Interviewer: What chemical problem does this site pose?

Designer: It mixes oily and charged side chains at close quarters. The target, a fatty acid-binding protein-like molecule from Haliotis, presents phenylalanines and methionines among arginines and acidic residues. A binder has to cover the former while leaving the latter with partners or water.

Interviewer: The target sequence is: MEKFIGKWQTQPKLTENFDAFADKMGVEPARREIYKNMDAVYTFSMDGKTLVGGMETKGFKQDVRFELGVPVSYKSFDGANMTSCITMKDGRFFETNKMEREGTTREWTTERYIEGGFMVGVQTKDGVSMKIKLKKL

The starting nanobody is: QVQLVEYGGGSVQAGGYLRLSCVASGSNIENYIMGWYRQAPGKERELVASILSSGYTIYADSVKGRFTISRDNAKNTVYLQMNSLKPEDTAVYYCAAESLLFGFPPYWGQGTQVTVSS

The predicted pose of the binder on its target:
Amino acid sequence: MEKFIGKWQTQPKLTENFDAFADKMGVEPARREIYKNMDAVYTFSMDGKTLVGGMETKGFKQDVRFELGVPVSYKSFDGANMTSCITMKDGRFFETNKMEREGTTREWTTERYIEGGFMVGVQTKDGVSMKIKLKKL
Amino acid sequence: QVQLVEYGGGSVQAGGYLRLSCVASGSNIENYIMGWYRQAPGKERELVASILSSGYTIYADSVKGRFTISRDNAKNTVYLQMNSLKPEDTAVYYCAAESLLFGFPPYWGQGTQVTVSS
């Protein structure tokens, strides 16, 4: 738990298997450059038993409060309905995620762990995984 | 739902200029990534320029220094100023409203033709 607390900067150049995962998520090649070059800072903190996960990018910030094993629903700033459930086992987070907007639904899982000074996220949809890395600030 | 309509396409000679506009309805564009894409005959669609809600801009290398994207949230409109046009800029130009969330489909306009002759 404590290993995840802090601020974490995305490292887009270290992402593995982006294009295959983008295919599964329905993102055509022409649209991928926006996402391959976006920088973000993710934050993780605790407020008692409540966990707080945040994302910040240029001109935007959103935090989500959750408890382990308890599904959380929230609306993203662009109107998507988000549902996530996050559990922890053997020092790793396991997340189920669902995103829904105007009849489009996307579901994926994320496993998060600490390795070599990075927070590693493995996002999986339909057996295809993308690995992302974030460096502690 | 966001509906997008492009205006300002046409034919010009090389070295000329055009200004495209994209008028949105149905939703406010202020929280979307707005973008211009183009597709020439026989080629894949490519990103030309995008502008985030924060005002941050991204340009394809082929148009840097020649094209400028801007937005006017009060008019629910995004613009593409195209200067120093070249024959290779000939394409159908599409406006898109994109989510910051990866994997969510964009809203597309119907496109407007730009033709640049030698």

Numbering is sequential along each chain, not an antibody scheme. What is our evidence?

Designer: Every structure and every shift in binding is a computed prediction, not a measurement. Each step is compared with the parent, the best design so far.

Interviewer: Gain, loss or no change from the binder's Glu98 to Tyr with Ser99 to Arg, in CDR3?

Designer: A large predicted loss. In the parent, Glu98 forms a salt bridge with target Arg31, and Ser99 hydrogen-bonds to target Asp78 and, through its backbone, Tyr35. The variant has no reliable placement. Losing those polar pairings may be why, though neither change is tested alone.

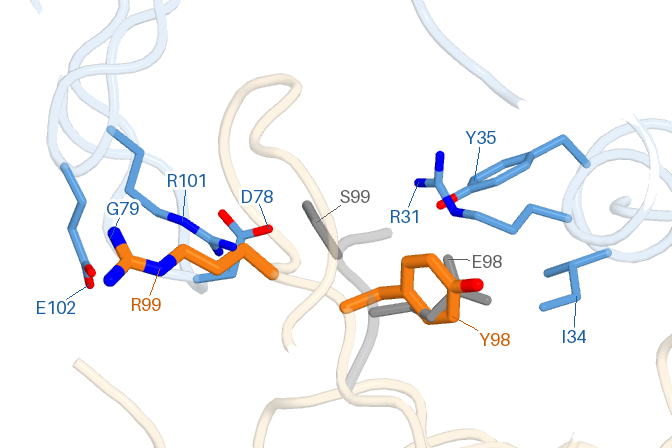
Glu98 to Tyr and Ser99 to Arg are overlaid on the parent's pose, old side chains gray and new orange, with target residues including Arg31, Tyr35 and Asp78 blue. Each close-up shows one of several predicted models, with close polar atoms joined by dashes; some don't hold up in repeat predictions, and the text doesn't count them.

Interviewer: How does Tyr56 to Ser in CDR2, with Phe102 to Ile in CDR3, rank against the parent?

Designer: The variant is predicted to be stronger and becomes the parent. Ser56 gives up the tyrosine's contact with target Lys58. Ile102 still meets target Phe18, Val27 and Tyr35, whereas the ring also reaches Phe21, Ala22 and Met25. Shedding contacts doesn't explain the gain, and the credit belongs to the pair.

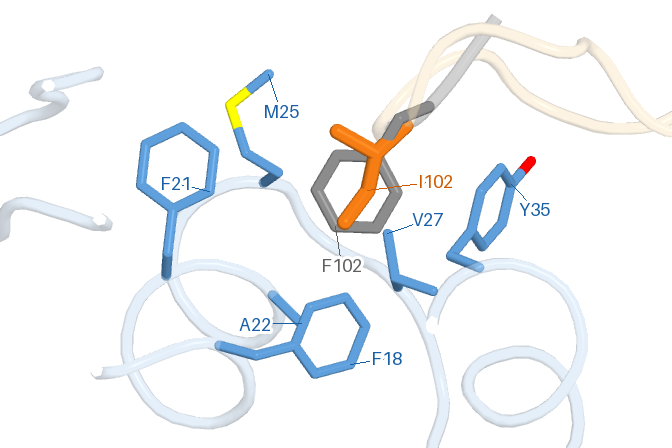
Phe102 to Ile is shown among target Phe18, Val27 and Tyr35.

Interviewer: With Glu30 to Asn in CDR1 and Tyr107 to Gln in CDR3, is predicted binding tightened or loosened?

Designer: Greatly loosened, by the prediction. Glu30 only grazes target Gly59 and Phe60, while Tyr107 lies against target Arg101 and hydrogen-bonds to it. That makes the tyrosine the likelier cause, but the variant's position is too uncertain to tell.

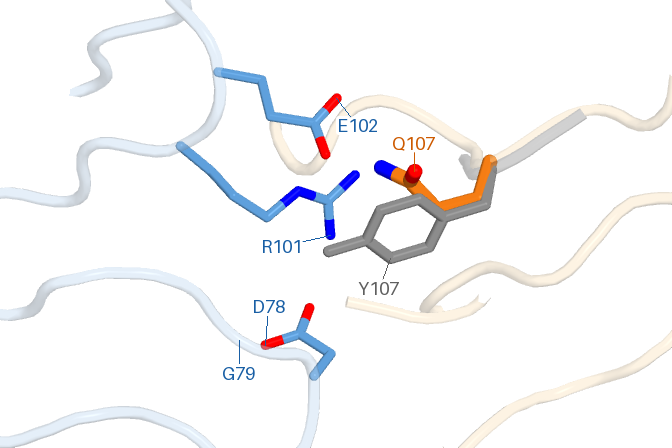
Tyr107 to Gln is overlaid on the parent's pose near target Arg101 and Glu102.

Interviewer: Does Phe104 to Leu, in CDR3, bring a gain, a loss or neither?

Designer: A predicted gain, and it carries forward. The backbone hydrogen bond to target Arg31 stays, while side-chain contact moves from target Asp78, Ala80 and Met99 to Met99 and Arg101. Perhaps the smaller hydrophobe fits more comfortably beside the arginine's carbon chain.

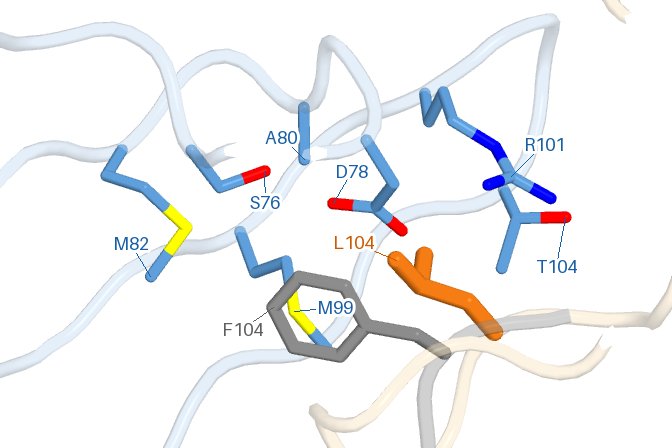
Phe104 to Leu is shown with target Asp78, Ala80, Met99 and Arg101.

Interviewer: Which is expected to bind more strongly, the parent or Ile33 to Leu in CDR1?

Designer: Neither; they are modelled as about equivalent, so the parent stays. Both isomers rest on target Ile34. Elsewhere, binder Glu98 trades contact with that isoleucine for a hydrogen bond to target Tyr35, and binder Ile102 loses a contact with target Ala22 present in this parent.

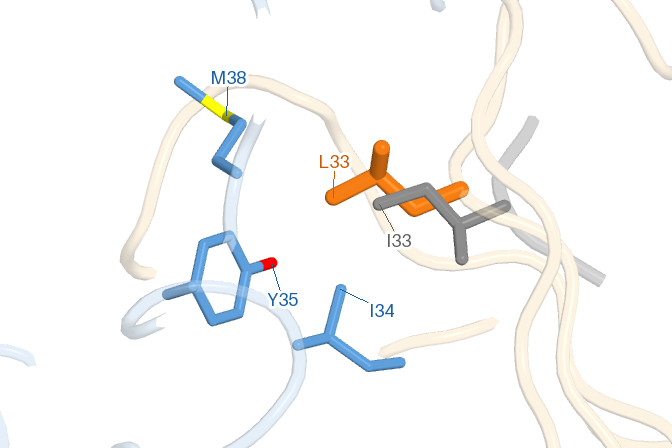
Ile33 to Leu is shown beside target Ile34, Tyr35 and Met38.

Interviewer: Does Pro106 to Ala, in CDR3, tighten or loosen the modelled binding?

Designer: It is predicted to loosen it sharply. The proline sits against target Arg31, and with alanine no dependable binding arrangement emerges. Proline restricts the backbone, so it may hold the loop in shape as well as supplying contact.

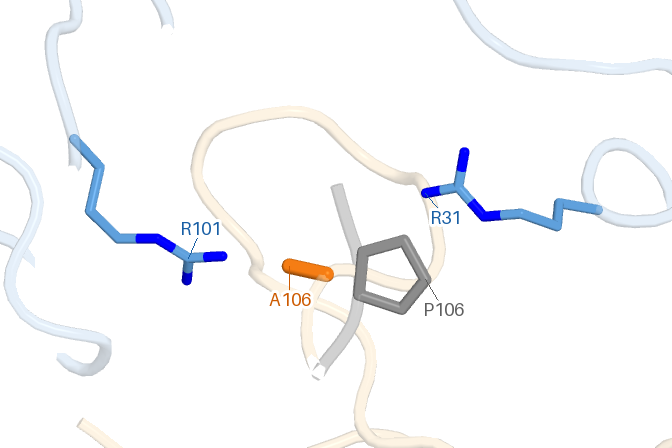
Pro106 to Ala is overlaid on the parent's pose near target Arg31 and Arg101.

Interviewer: Gain, loss or no change from Tyr32 to Leu in CDR1 with Tyr107 to Phe?

Designer: A large computed loss. Tyr32 leans on target Asp78, which leucine hardly reaches. Phe107 still lies on target Arg101 but loses contact with Glu102 and the hydrogen bonds to both. A salt bridge appears between binder Arg45 and target Glu28, evidently without compensating. The missing hydroxyl at 107 may matter, but either change could contribute.

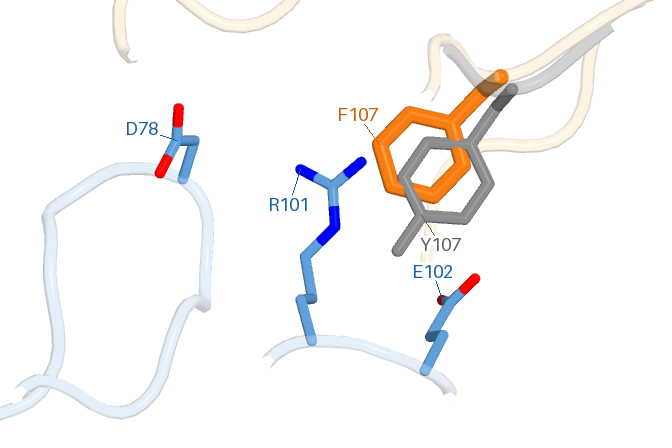
Tyr107 to Phe is shown with target Asp78, Arg101 and Glu102.

Interviewer: Rank Leu104 to Met with Pro106 to Gln against the parent.

Designer: The parent is predicted to bind far more strongly. Its leucine meets target Met99 and Arg101 and its proline meets Arg31, whereas the variant cannot be placed with confidence. This fits a need for the proline, without clearing the methionine.

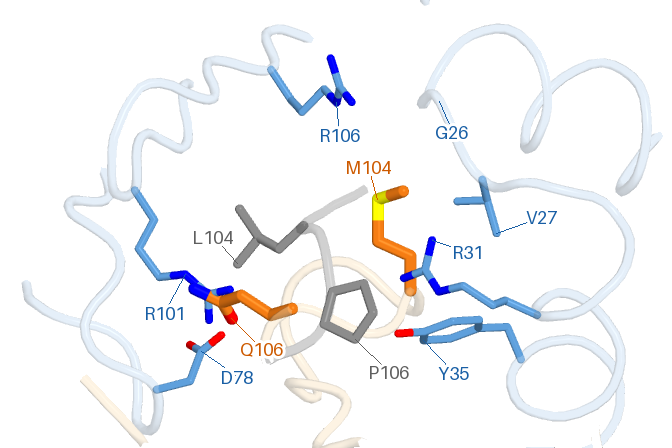
Leu104 to Met and Pro106 to Gln are overlaid on the parent's pose near target Arg31 and Arg101.

Interviewer: With Leu100 to Phe, in CDR3, is binding predicted to be tighter or looser?

Designer: Seemingly neither, as modelled, so leucine stays. It touches target Met38, Met55 and Phe77, and the ring keeps these and adds Thr57. This oily patch appears to accept extra bulk without rewarding it.

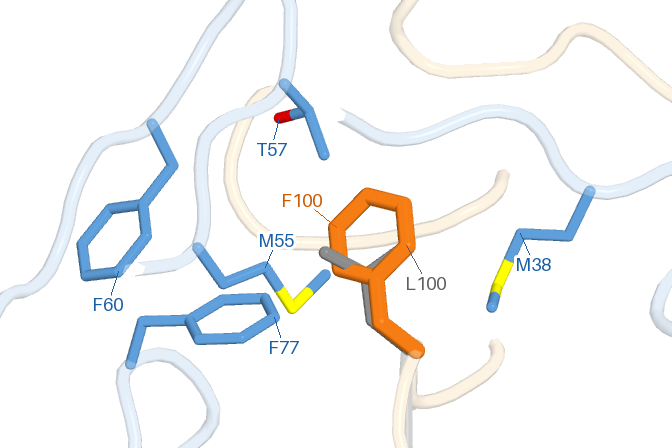
Leu100 to Phe is shown among target Met38, Met55, Thr57 and Phe77.

Interviewer: Is Ile33 to Pro with Tyr107 to Arg a gain, a loss or neither?

Designer: A predicted loss. Position 33 shifts its contact from target Ile34 to Met38. Arg107 makes a salt bridge with target Glu102 but brings positive charge close to Arg101, where tyrosine offers a ring and a hydrogen bond. Repulsion may offset the bridge, and the proline may cost something too.

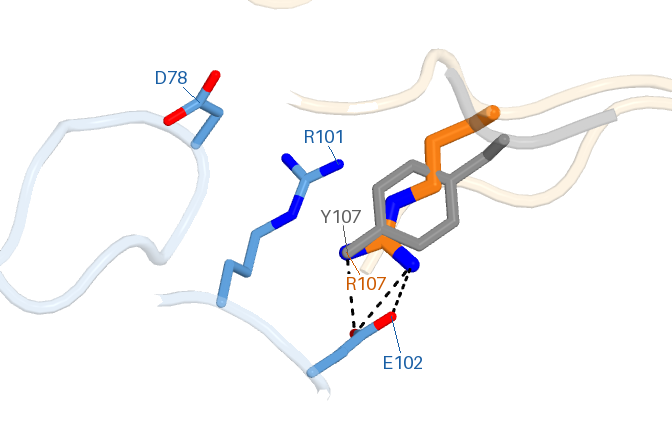
Tyr107 to Arg is shown beside target Arg101 and Glu102.

Interviewer: Which is modelled as stronger, the parent or Ser54 to Asp in CDR2?

Designer: They look equivalent in the prediction, and serine stays. It just brushes target Lys58, whereas aspartate settles against it with a hydrogen bond between backbones, though no salt bridge. Binder Leu52 and Ser53 gain contacts while Glu98 and Leu100 each lose one, so the effects may cancel.

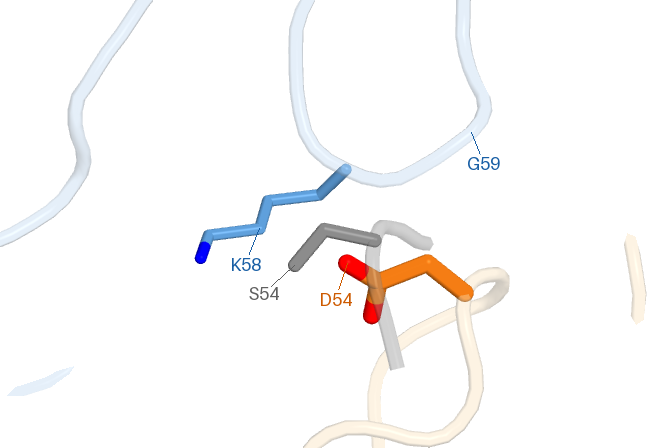
Ser54 to Asp is shown with target Lys58 and Gly59.

Interviewer: Does Ser54 to Ile tighten or loosen things?

Designer: No real shift is predicted, so the parent stands. Isoleucine also makes fuller contact with target Lys58, while binder Leu100 slips off target Met55. With acidic and oily replacements both tolerated, this position seems undemanding.

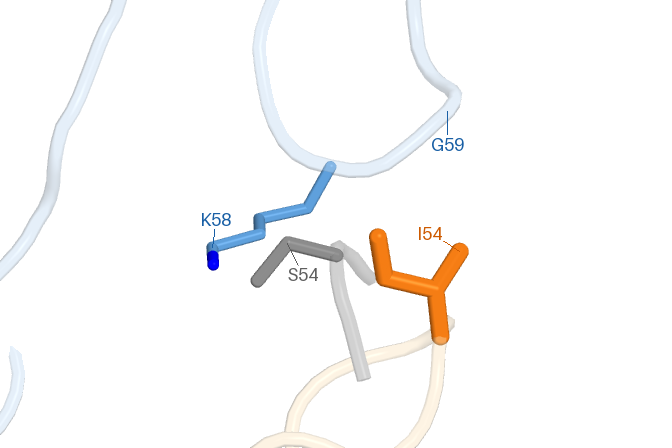
Ser54 to Ile is shown beside target Lys58 and Gly59.

Interviewer: Gain, loss or no change from Asn31 to Trp in CDR1 with Leu100 to Ile?

Designer: Essentially no computed change, and neither is kept. Tryptophan lies against target Phe60 and Phe77, which asparagine only skims. Ile100 retains target Met55 but exchanges Met38 and Phe77 for Phe60. Hydrophobic contact seems to be redistributed without net benefit.

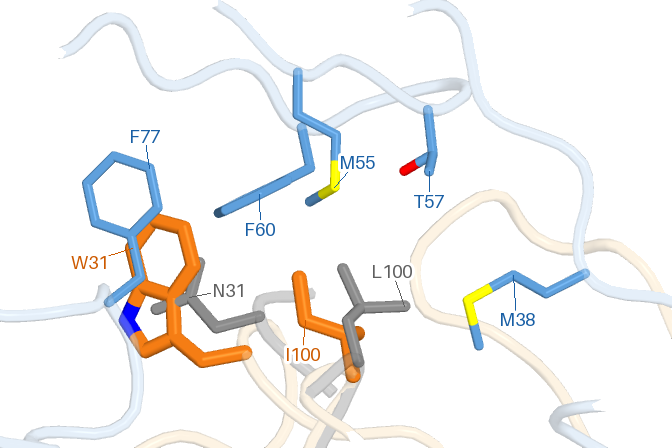
Asn31 to Trp and Leu100 to Ile are shown with target Met55, Phe60 and Phe77.

Interviewer: How does Tyr107 to Gln rank on its own?

Designer: The parent is expected to bind more strongly. Tyrosine contacts and hydrogen-bonds to both target Arg101 and Glu102, while glutamine scarcely reaches the arginine. Binder Ile102 also loses target Ala22. This isolates position 107 and suggests that polarity alone cannot replace a hydroxyl held out on a rigid ring.

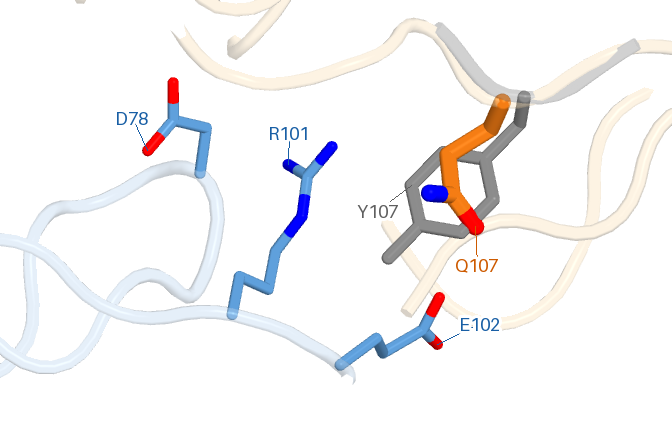
Tyr107 to Gln is shown with target Asp78, Arg101 and Glu102.

Interviewer: With Leu100 to Asp, is the computed binding tightened or loosened?

Designer: Loosened severely, by the prediction, leaving no trustworthy pose. Leucine lies among target Met38, Met55 and Phe77. A carboxylate there would presumably shed water without finding a countercharge, a cost that phenylalanine and isoleucine avoid.

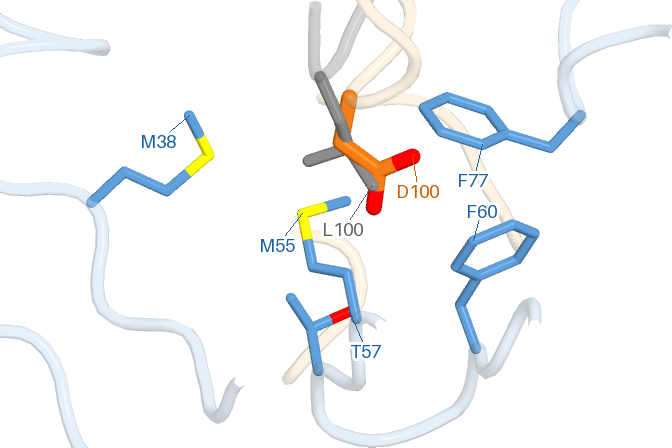
Leu100 to Asp is overlaid on the parent's pose among target Met38, Met55 and Phe77.

Interviewer: Any gain or loss from Ile102 to Met?

Designer: Little predicted difference, so isoleucine stays. Methionine keeps target Phe18, Ala22, Val27 and Tyr35 and adds Phe21, while binder Leu100 loses target Met55. Either nonpolar shape appears to suit this pocket.

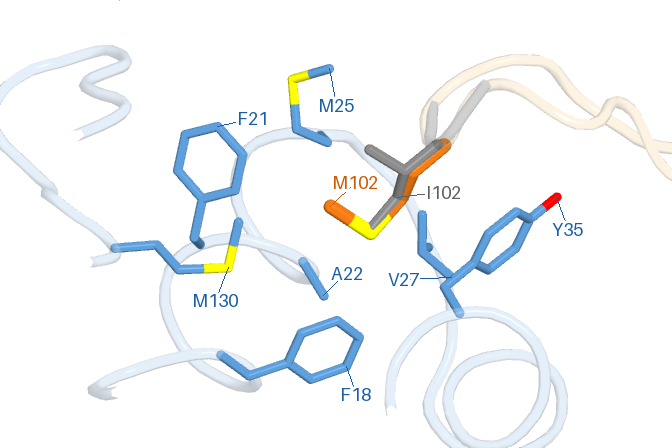
Ile102 to Met is shown among target Phe18, Phe21, Ala22, Val27 and Tyr35.

Interviewer: Rank Leu52 to Tyr, in CDR2, against the parent.

Designer: The variant is predicted to be stronger and is kept. Leucine makes only glancing contact with target Ile34. Tyrosine hydrogen-bonds to that residue's backbone and nestles against Ile34, Met38 and Lys58. Its reach and hydroxyl plausibly outweigh the contacts lost between binder Leu47 and target Ile34, and between binder Leu100 and target Met55.

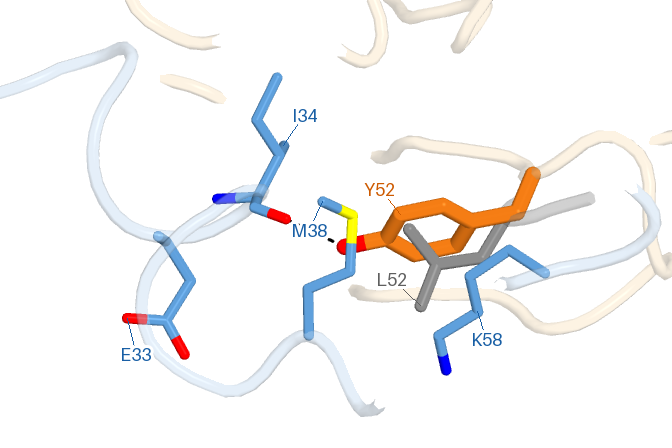
Leu52 to Tyr is shown with target Ile34, Met38 and Lys58.

Interviewer: Which design comes out best overall?

Designer: The one combining Tyr56 to Ser, Phe102 to Ile, Phe104 to Leu and Leu52 to Tyr. Its interface is confidently modelled, and its predicted binding is far better than that of the starting design.

Its sequence is: QVQLVEYGGGSVQAGGYLRLSCVASGSNIENYIMGWYRQAPGKERELVASIYSSGSTIYADSVKGRFTISRDNAKNTVYLQMNSLKPEDTAVYYCAAESLLIGLPPYWGQGTQVTVSS

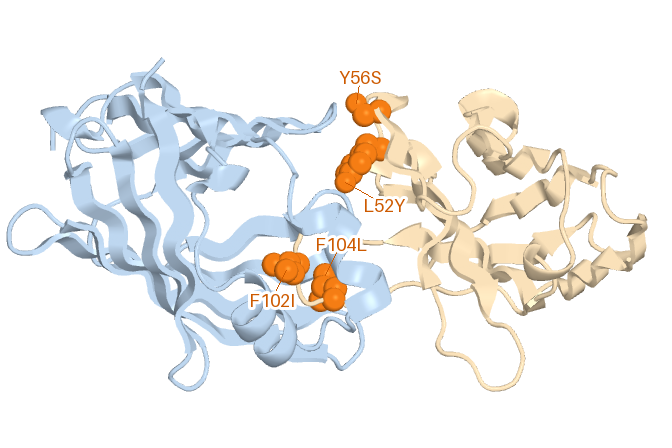
The whole final complex shows the target in pale blue and the binder in pale orange, with side chains that differ from the start as orange spheres.

Interviewer: So what does this target want from a binder?

Designer: The predictions favor a hydrophobic CDR3 flanked by specific polar partners. Binder position 100 suits leucine, phenylalanine or isoleucine. Position 102 takes isoleucine or methionine against target Phe18, Val27 and Tyr35, and 104 prefers leucine to phenylalanine. They favor keeping Pro106 on target Arg31, Tyr107 across target Arg101 and Glu102, and Glu98 and Ser99, tested only together, facing target Arg31 and Asp78. In CDR2, they favor Tyr52 reaching the backbone of target Ile34, while position 54 is tolerant.

The predictions argue against burying an acid at 100, replacing Pro106 or Tyr107, and assuming that more contact by itself improves predicted binding.